The target is a bacterial RNA methyltransferase.

Target sequence: MQIESLQNQKIKNLLKLQEKSRERKNQGLFIVEGTQENELAINGGYEAVEVYICEDIYEANIKFGNPRRFEITRAIFEKIAYRKSTGGVIGVYKTKSSNLEDLNLPENPLVVVLEAVEKPGNLGAVLRTGDGAKVDAVIVCDETVDFFNPNVIRSSVGTLFTNNIASASKEAVLEFFTERNVQIVSTFLRDETISLYEANFTSGSAIILGTEATGLSDFWADNSDVLIKIPMLGFVDSLNVSNAAAICVYEAVRQRQ

Starting binder: DRRYYEIARDLYRRLEEEMAEGFELYREYAPFYRYFAELLADAENPRLKLIHSALRKAFAVASGGGTEEEYRKIAGQLKRRLRNYIAAYEAQ

Here is the predicted structure of the unmutated complex.
Amino acid sequence: MQIESLQNQKIKNLLKLQEKSRERKNQGLFIVEGTQENELAINGGYEAVEVYICEDIYEANIKFGNPRRFEITRAIFEKIAYRKSTGGVIGVYKTKSSNLEDLNLPENPLVVVLEAVEKPGNLGAVLRTGDGAKVDAVIVCDETVDFFNPNVIRSSVGTLFTNNIASASKEAVLEFFTERNVQIVSTFLRDETISLYEANFTSGSAIILGTEATGLSDFWADNSDVLIKIPMLGFVDSLNVSNAAAICVYEAVRQRQ
Amino acid sequence: DRRYYEIARDLYRRLEEEMAEGFELYREYAPFYRYFAELLADAENPRLKLIHSALRKAFAVASGGGTEEEYRKIAGQLKRRLRNYIAAYEAQ
């Protein structure tokens, strides 16, 4: 099964899945580019349905199971790949549901929640932090970014597939943690806000972060058990959300060691 | 400081007693929440401010402004905020 033309309907569909969130949702499919990322997707329990291989580049032996296999020319691979030489492989996978009810959290979880995340790079970086710290889940609420956006996968270096993920409304997320007696810790500036370094993360904690532009909504400030800030000692009064998440998560990791 | 800590410990103990009895009588606790809200009204400590806010919400629900389900959520929030304050005080 060899594909030599950009006019081929399979190639056109790859481009749709790459660029259009609606197509990923309607087809229940997403694409994964790169050797490590495909290995992580398989190890994460995702089902590959199609694999596109450029034999001139591909040297790995990824165990995809039984997908339909297509050979593509180097010229085609280089025109559709986001990165010029990323292992000569593109996998097409079935999405999984990302429901809160499917999360299997331990008794004292450490969870990151992002409200209204818009940039794939920020979500991917938070997933990478979550992997490094072995957080128990990464949750998004009121987001405009699809987890399976190829730019999220790329910026996470495939660690989307090593995280437990969920998407829900902010109200559902609040109820989920309230029912589990997990403390809600929000990054928010008020008179009652304390330093990150004064908060206690040794018990179950959900750390809530908002966008750089607007911060968290008052919904979170009103419903949190603790409001925290990262002390800002210089000219800037805020950090990129992915940097803020990393600082908060690793303070929690430090306390739990 | 020490006085507020003892108020928080007393409030926490009495809240646990109510939770053990169930929430069927939650409306009878309205004067209790008002009393503790008054004791903490002038507290400057950030954690005590969060406790005070929760006490005011608990009073509003118990005095006829809400349901038993809403009350259960607020009581849980109050308990967690109290635990945070008490743990911080005892750690110093």
């Amino acid at each position: 099964m060899q594909i030599e033309s950009l006019q081929n309907q399979k190639i056109k569909n790859l481009l749709k899945l790459q660029e259009k969130s609606r197509e990923r949702k309607n087809q229940g499919l997403f694409i994964v580019e790169g050797t490590q990322e495909n290995e992580l997707a398989i190890n994460g329990g995702y089902e590959a349905v199609e694999v596109y291989i450029c034999e001139d580049i591909y040297e790995a032996n990824i165990k995809f199971g039984n997908p339909r296999r297509f050979e593509i020319t180097r010229a085609i691979f280089e025109k559709i790949a986001y990165r010029k030489s990323t292992g000569g492989v593109i996998g097409v996978y079935k999405t999984k549901s990302s429901n809160l009810e499917d999360l299997n959290l331990p008794e004292n979880p450490l969870v990151v929640v992002l409200e209204a995340v818009e940039k794939p790079g920020n979500l991917g970086a938070v997933l990478r932090t979550g992997d490094g710290a072995k957080v128990d889940a990464v949750i998004v609420c009121d987001e405009t970014v699809d987890f399976f956006n190829p730019n999220v996968i790329r910026s996470s270096v495939g660690t989307l597939f090593t995280n437990n993920i969920a998407s829900a409304s902010k109200e559902a997320v609040l109820e989920f943690f309230t029912e589990r007696n997990v403390q809600i810790v929000s990054t928010f500036l008020r008179d009652e806000t304390i330093s990150l370094y004064e908060a206690n993360f040794t018990s179950g904690s959900a750390i809530i972060l908002g966008t750089e532009a607007t911060g968290l909504s008052d919904f979170w400030a009103d419903n949190s058990d603790v409001l925290i800030k990262i002390p800002m000692l210089g000219f800037v009064d805020s950090l990129n959300v992915s940097n803020a998440a990393a600082i908060c998560v690793y303070e929690a990791v430090r306390q739990r060691q | 400081d020490r006085r507020y800590y003892e108020i928080a410990r007393d409030l926490y103990r009495r809240l646990e007693e109510e939770m053990a009895e169930g929430f069927e009588l939650y409306r009878e606790y309205a004067p209790f929440y008002r009393y503790f809200a008054e004791l903490l009204a002038d507290a400057e400590n950030p954690r005590l401010k969060l406790i005070h806010s929760a006490l005011r919400k608990a009073f509003a629900v118990a005095s006829g402004g809400g349901t038993e389900e809403e009350y259960r959520k607020i009581a849980g929030q109050l308990k967690r905020r109290l635990r945070n304050y008490i743990a911080a005080y005892e750690a110093q």

Every structure and binding effect described here is computed rather than measured.

What does P46N/R47M/K49N, a trio of swaps in the binder's third helix, do? Computed binding goes down. In the starting design, P46 rests against the target's E192 and I194, R47 hydrogen-bonds to the backbone of target E198, and K49 only grazes target D191 and E192. The variant has no reliably predicted placement on the target, and the loss can't be pinned on any one swap.

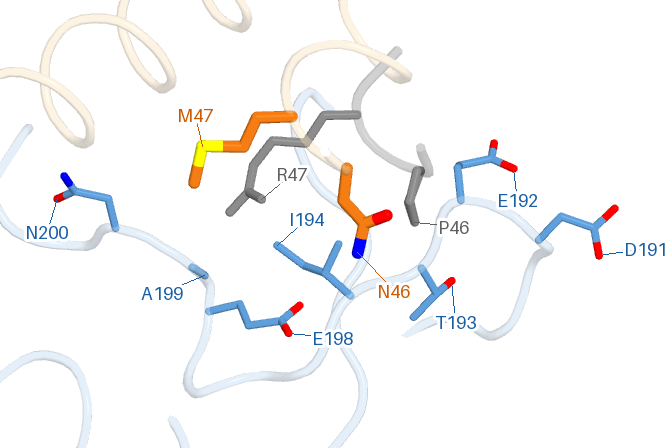
Binder swaps P46N/R47M near target E192, I194 and E198, with old side chains in gray, new ones in orange and target residues in blue. Dashes in these pictures mark polar contacts in a single prediction; the description keeps to bonds found in a majority of the models.

How does the starting design take L50I, on the same helix? The swap is predicted to be deleterious. L50 sits against the target's E192, and with isoleucine the binding arrangement becomes uncertain. The two side chains are equal in size, but isoleucine branches closer to the backbone, so shape may matter here.

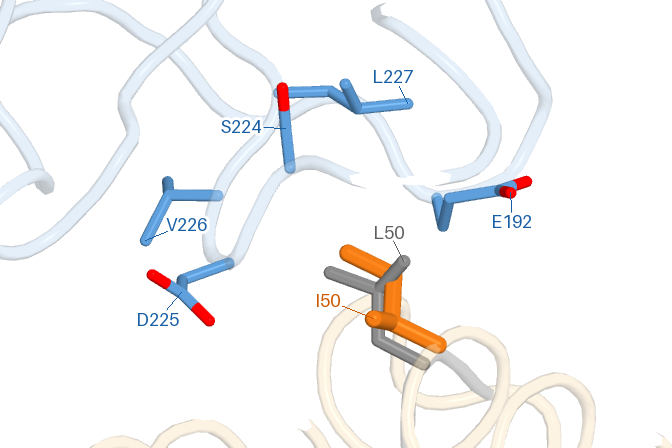
Binder swap L50I, with target E192, V226 and L227.

What about R80D, a charge reversal in the fourth helix? It lowers computed binding. R80 lies against the target's Q183 and D225 and forms a salt bridge with the latter. The variant can't be placed with confidence, but a likely reason is that aspartate gives up both reach and positive charge, putting one acid near another.

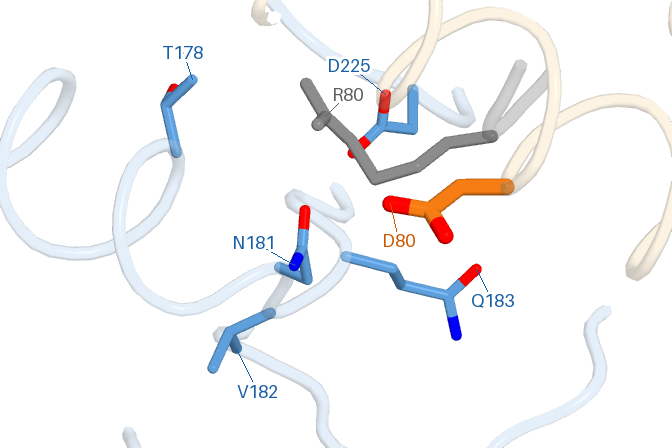
Binder swap R80D, with target N181, Q183 and D225.

Where does R47F/R80Y/N84R take the design? Again, computed binding goes down. This step replaces three polar contacts: R47's hydrogen bond to target E198, R80's salt bridge with target D225, and N84's hydrogen bond to target Q183. No dependable complex emerges. Aromatic rings probably can't do the arginines' jobs, though the swaps aren't tested separately.

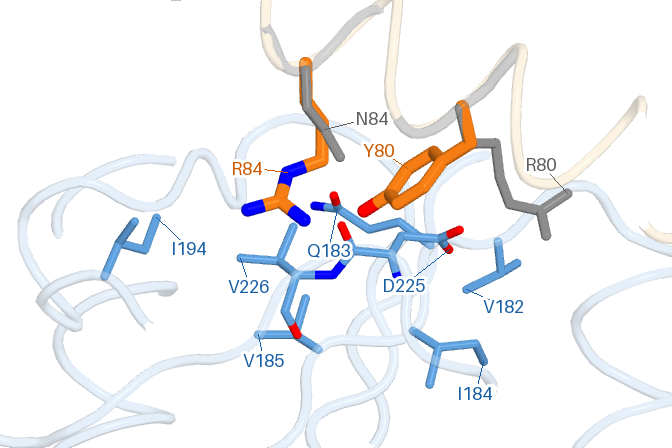
Binder swaps R80Y/N84R, overlaid on the earlier design's pose, with target Q183, D225 and V226.

And L50N/Q77R/R81T? The combination is predicted to be deleterious, so the starting sequence remains the best design so far. Beforehand, L50 leans on target E192, Q77 skims the target's D222 to D225 stretch, and R81 hydrogen-bonds to the backbone of target S224 while pressing against D225. The variant's position is too uncertain to read new contacts from, and any of the three swaps could be responsible.

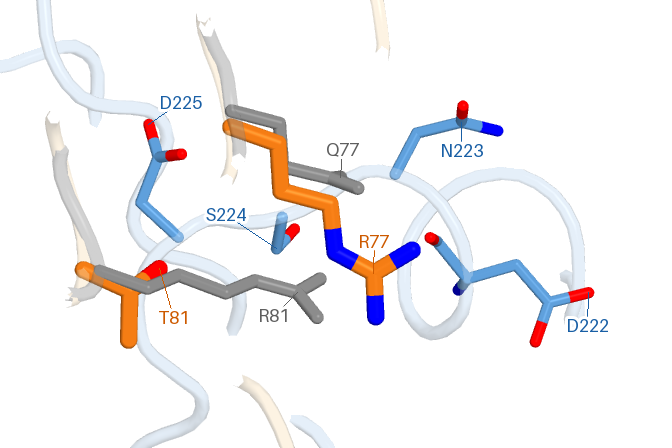
Binder swaps Q77R/R81T, overlaid on the earlier design's pose, with target D222 to D225.

What happens with Q77M on its own? Computed binding goes up, and the swap is carried forward. Where glutamine made only glancing contact, methionine settles against the target's N223. Even polar residues offer surfaces to pack against, and a flexible, nonpolar chain seems to fit this one. Elsewhere, binder K49 now rests on target E192, and binder E69 no longer sits close to the like-charged target E175. Either shift may contribute.

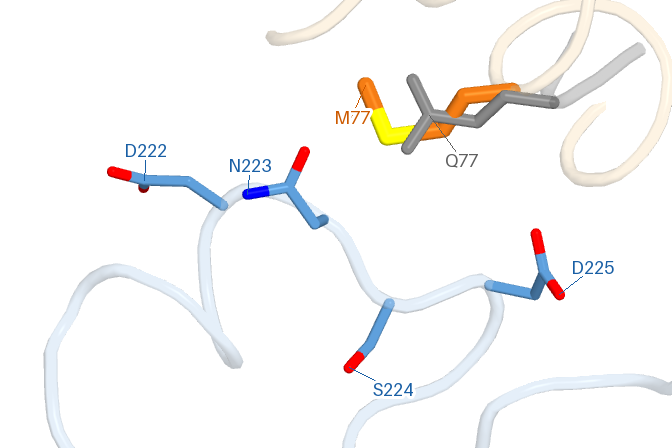
Binder swap Q77M, with target N223 and its neighbors D222, S224 and D225.

With M77 in place, what does K57R/K73M/N84I do? It is predicted to be strongly beneficial, and all three swaps join the best design so far. R57 keeps the hydrogen bond that lysine made to the backbone of target D222. K73 began with a salt bridge to target E175 but has no consistent partner in the Q77M design, whereas M73 nestles against target L174. N84 by now only brushes the target's Q183, D225 and V226, while I84 packs against all three.

Binder R81 also gains a hydrogen bond to the backbone of target D222. Trading loosely engaged polar side chains for nonpolar packing plausibly explains the gain, but no single swap can claim it.

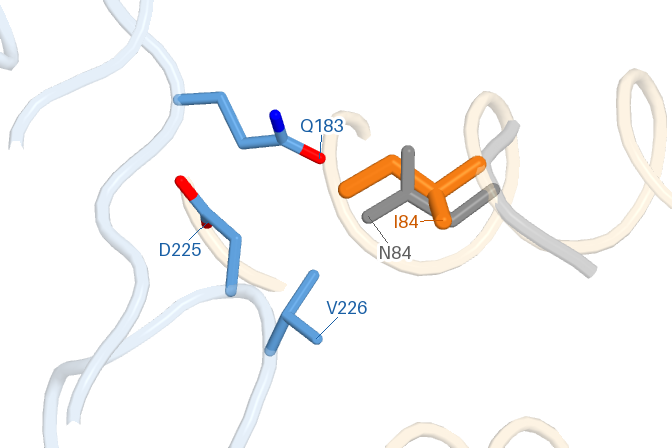
Binder swap N84I, with target Q183, D225 and V226.

How does this design respond to L50K? Computed binding goes down sharply. Here L50 touches both E192 and L227 on the target. A lysine near a glutamate might look like a ready-made salt bridge, yet the variant finds no convincing placement. Together with L50I, this suggests that the position depends on leucine's particular nonpolar shape.

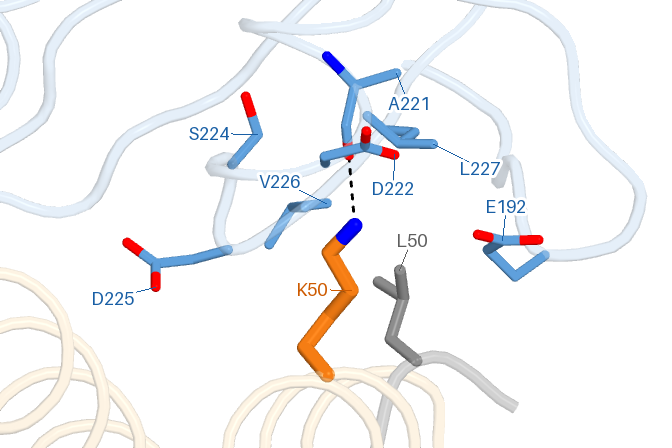
Binder swap L50K, with target E192, D225 and L227.

What is the effect of R57V? The swap is predicted to be strongly deleterious. Arginine reaches the backbone of target D222, while valine makes no lasting contact with the target. Valine is short and has no side-chain hydrogen-bond donor, so it presumably can't supply the link that both lysine and arginine provide.

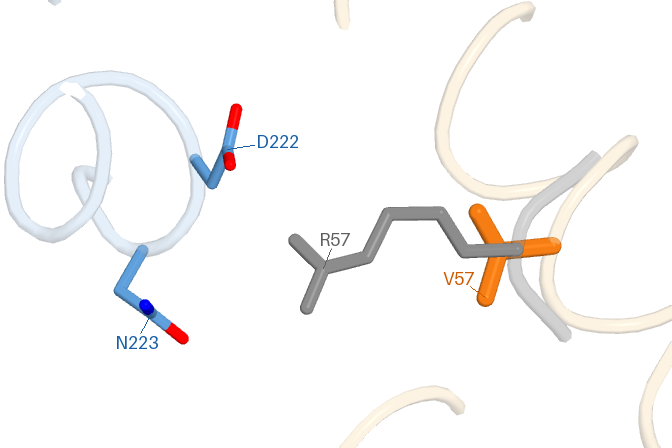
Binder swap R57V, with target D222 and N223.

Does P46I change the picture? It brings a large drop in computed binding. Proline fits against the target's E192 and I194, and with isoleucine the model no longer settles on a clear complex. Proline's compact ring, or the way it constrains the backbone, may be what counts, though the contacts alone don't say.

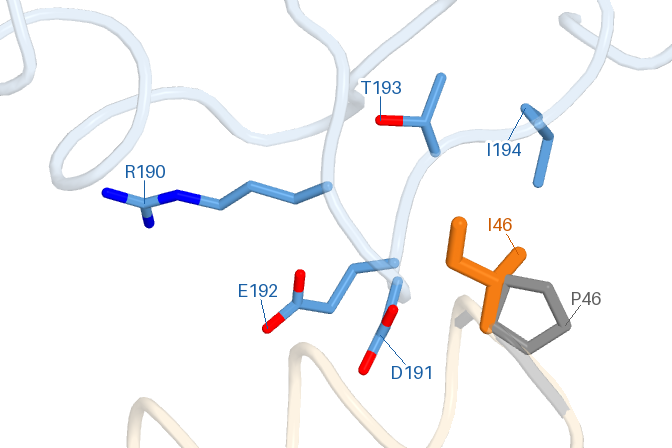
Binder swap P46I, overlaid on the earlier design's pose, with target E192, T193 and I194.

What comes of R47M/K49F/R57E? Computed binding goes far down, and the best design so far stays as it is. The step removes the groups that let R47 and R57 donate hydrogen bonds to the target's backbone at E198 and D222. It also takes K49's positive charge away from target D191 and E192. There is no trustworthy structure for the variant. A glutamate facing the acidic target D222 could be repelled, but that effect isn't isolated.

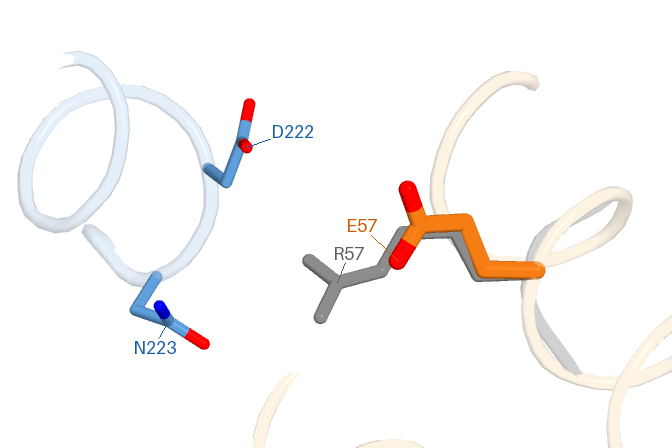
Binder swap R57E, overlaid on the earlier design's pose, with target D222 and N223.

How does M77Y fare? Tyrosine here is predicted to be highly deleterious. Methionine lies against the target's N223, while the variant has no well-defined way of docking. A bulky, rigid ring may be unable to follow a surface that a slim, flexible chain can.

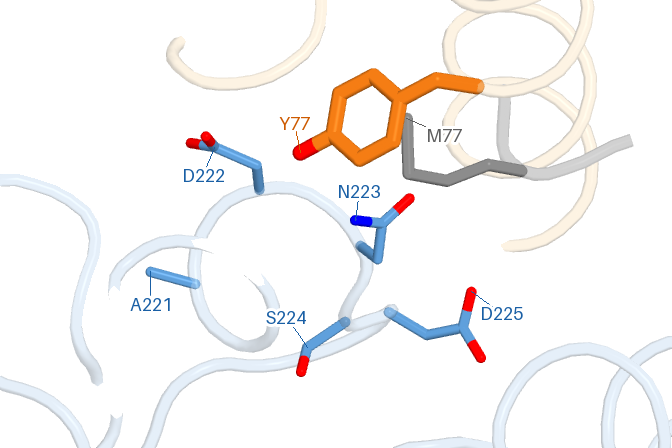
Binder swap M77Y, with target D222, N223 and S224.

What does E69H, also on the fourth helix, do? Computed binding goes up, making this the best design so far. The glutamate has no stable target contact at this stage, whereas histidine rests against target E175. Replacing a negative charge with a mostly neutral ring probably makes that acid easier to approach. Binder M73 also picks up target E175 and binder R80 picks up target N181, while binder K49 loses touch with target D191.

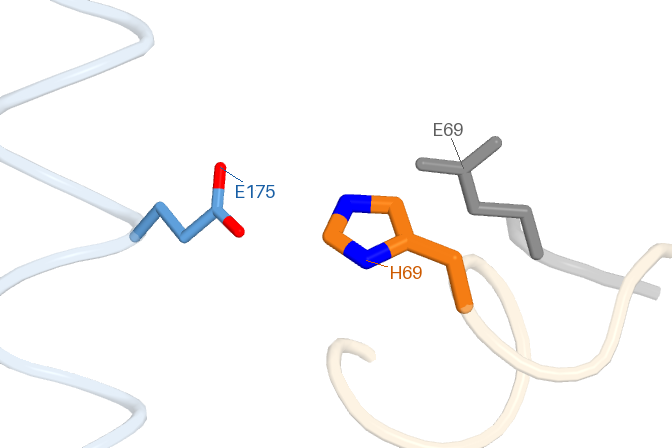
Binder swap E69H, with target E175.

And what about R81Q? Computed binding goes down steeply, so arginine stays. R81 hydrogen-bonds to the target's backbone at D222 and S224 and lies along D225. The glutamine variant can't be positioned reliably. Glutamine can donate hydrogen bonds too, but it is shorter and uncharged, which likely suits this acidic stretch less well.

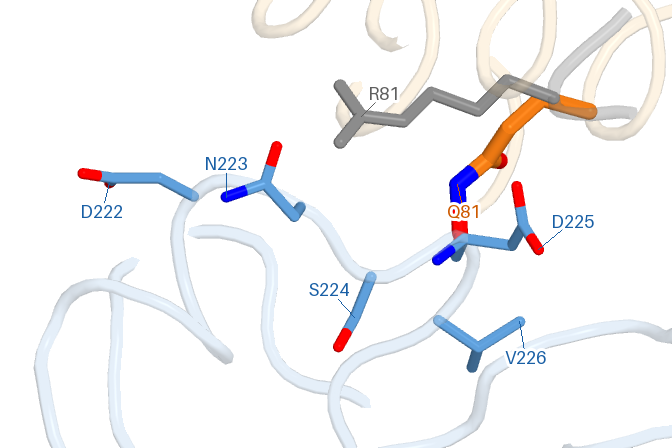
Binder swap R81Q, with target D222, S224 and D225.

The best design overall carries K57R/E69H/K73M/Q77M/N84I. Its computed binding is far above that of the starting design, and its interface is predicted with confidence.

Final binder: DRRYYEIARDLYRRLEEEMAEGFELYREYAPFYRYFAELLADAENPRLKLIHSALRRAFAVASGGGTEHEYRMIAGMLKRRLRIYIAAYEAQ

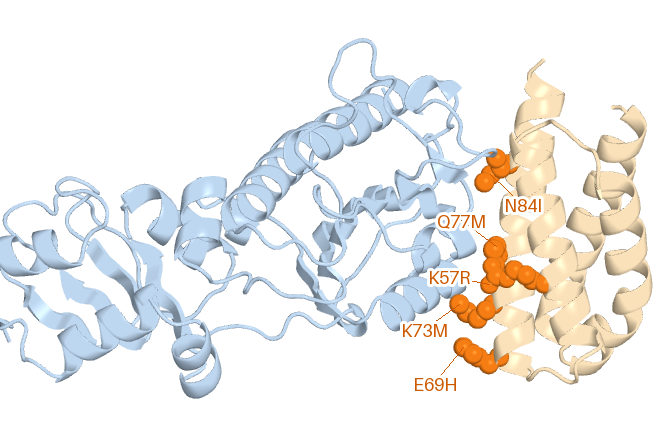
The whole final complex, with the target in pale blue, the binder in pale orange and the side chains that differ from the start as orange spheres.

So what does this target want from a binder? The predictions favor long, positively charged hydrogen-bond donors facing its acidic surface. Binder R57 and R81 reach the target's backbone around D222 to S224, and binder R80 pairs with target D225. Binder R47 bonds to the backbone of target E198, though it is only ever changed alongside other residues.

Around those links, the predictions favor well-fitted packing: binder P46 against target E192 and I194, leucine at binder position 50 against target E192, and methionine at binder position 77 against target N223. Histidine is preferred to glutamate at binder position 69, opposite target E175. The nonpolar binder residues M73 and I84, beside target L174 and V226 respectively, are favored as a package with R57.

The changes to avoid, by the same predictions, are shortening the binder's arginines at 57, 80 and 81 or making them acidic, replacing P46, putting isoleucine or lysine at 50, and placing a bulky ring like tyrosine's at 77.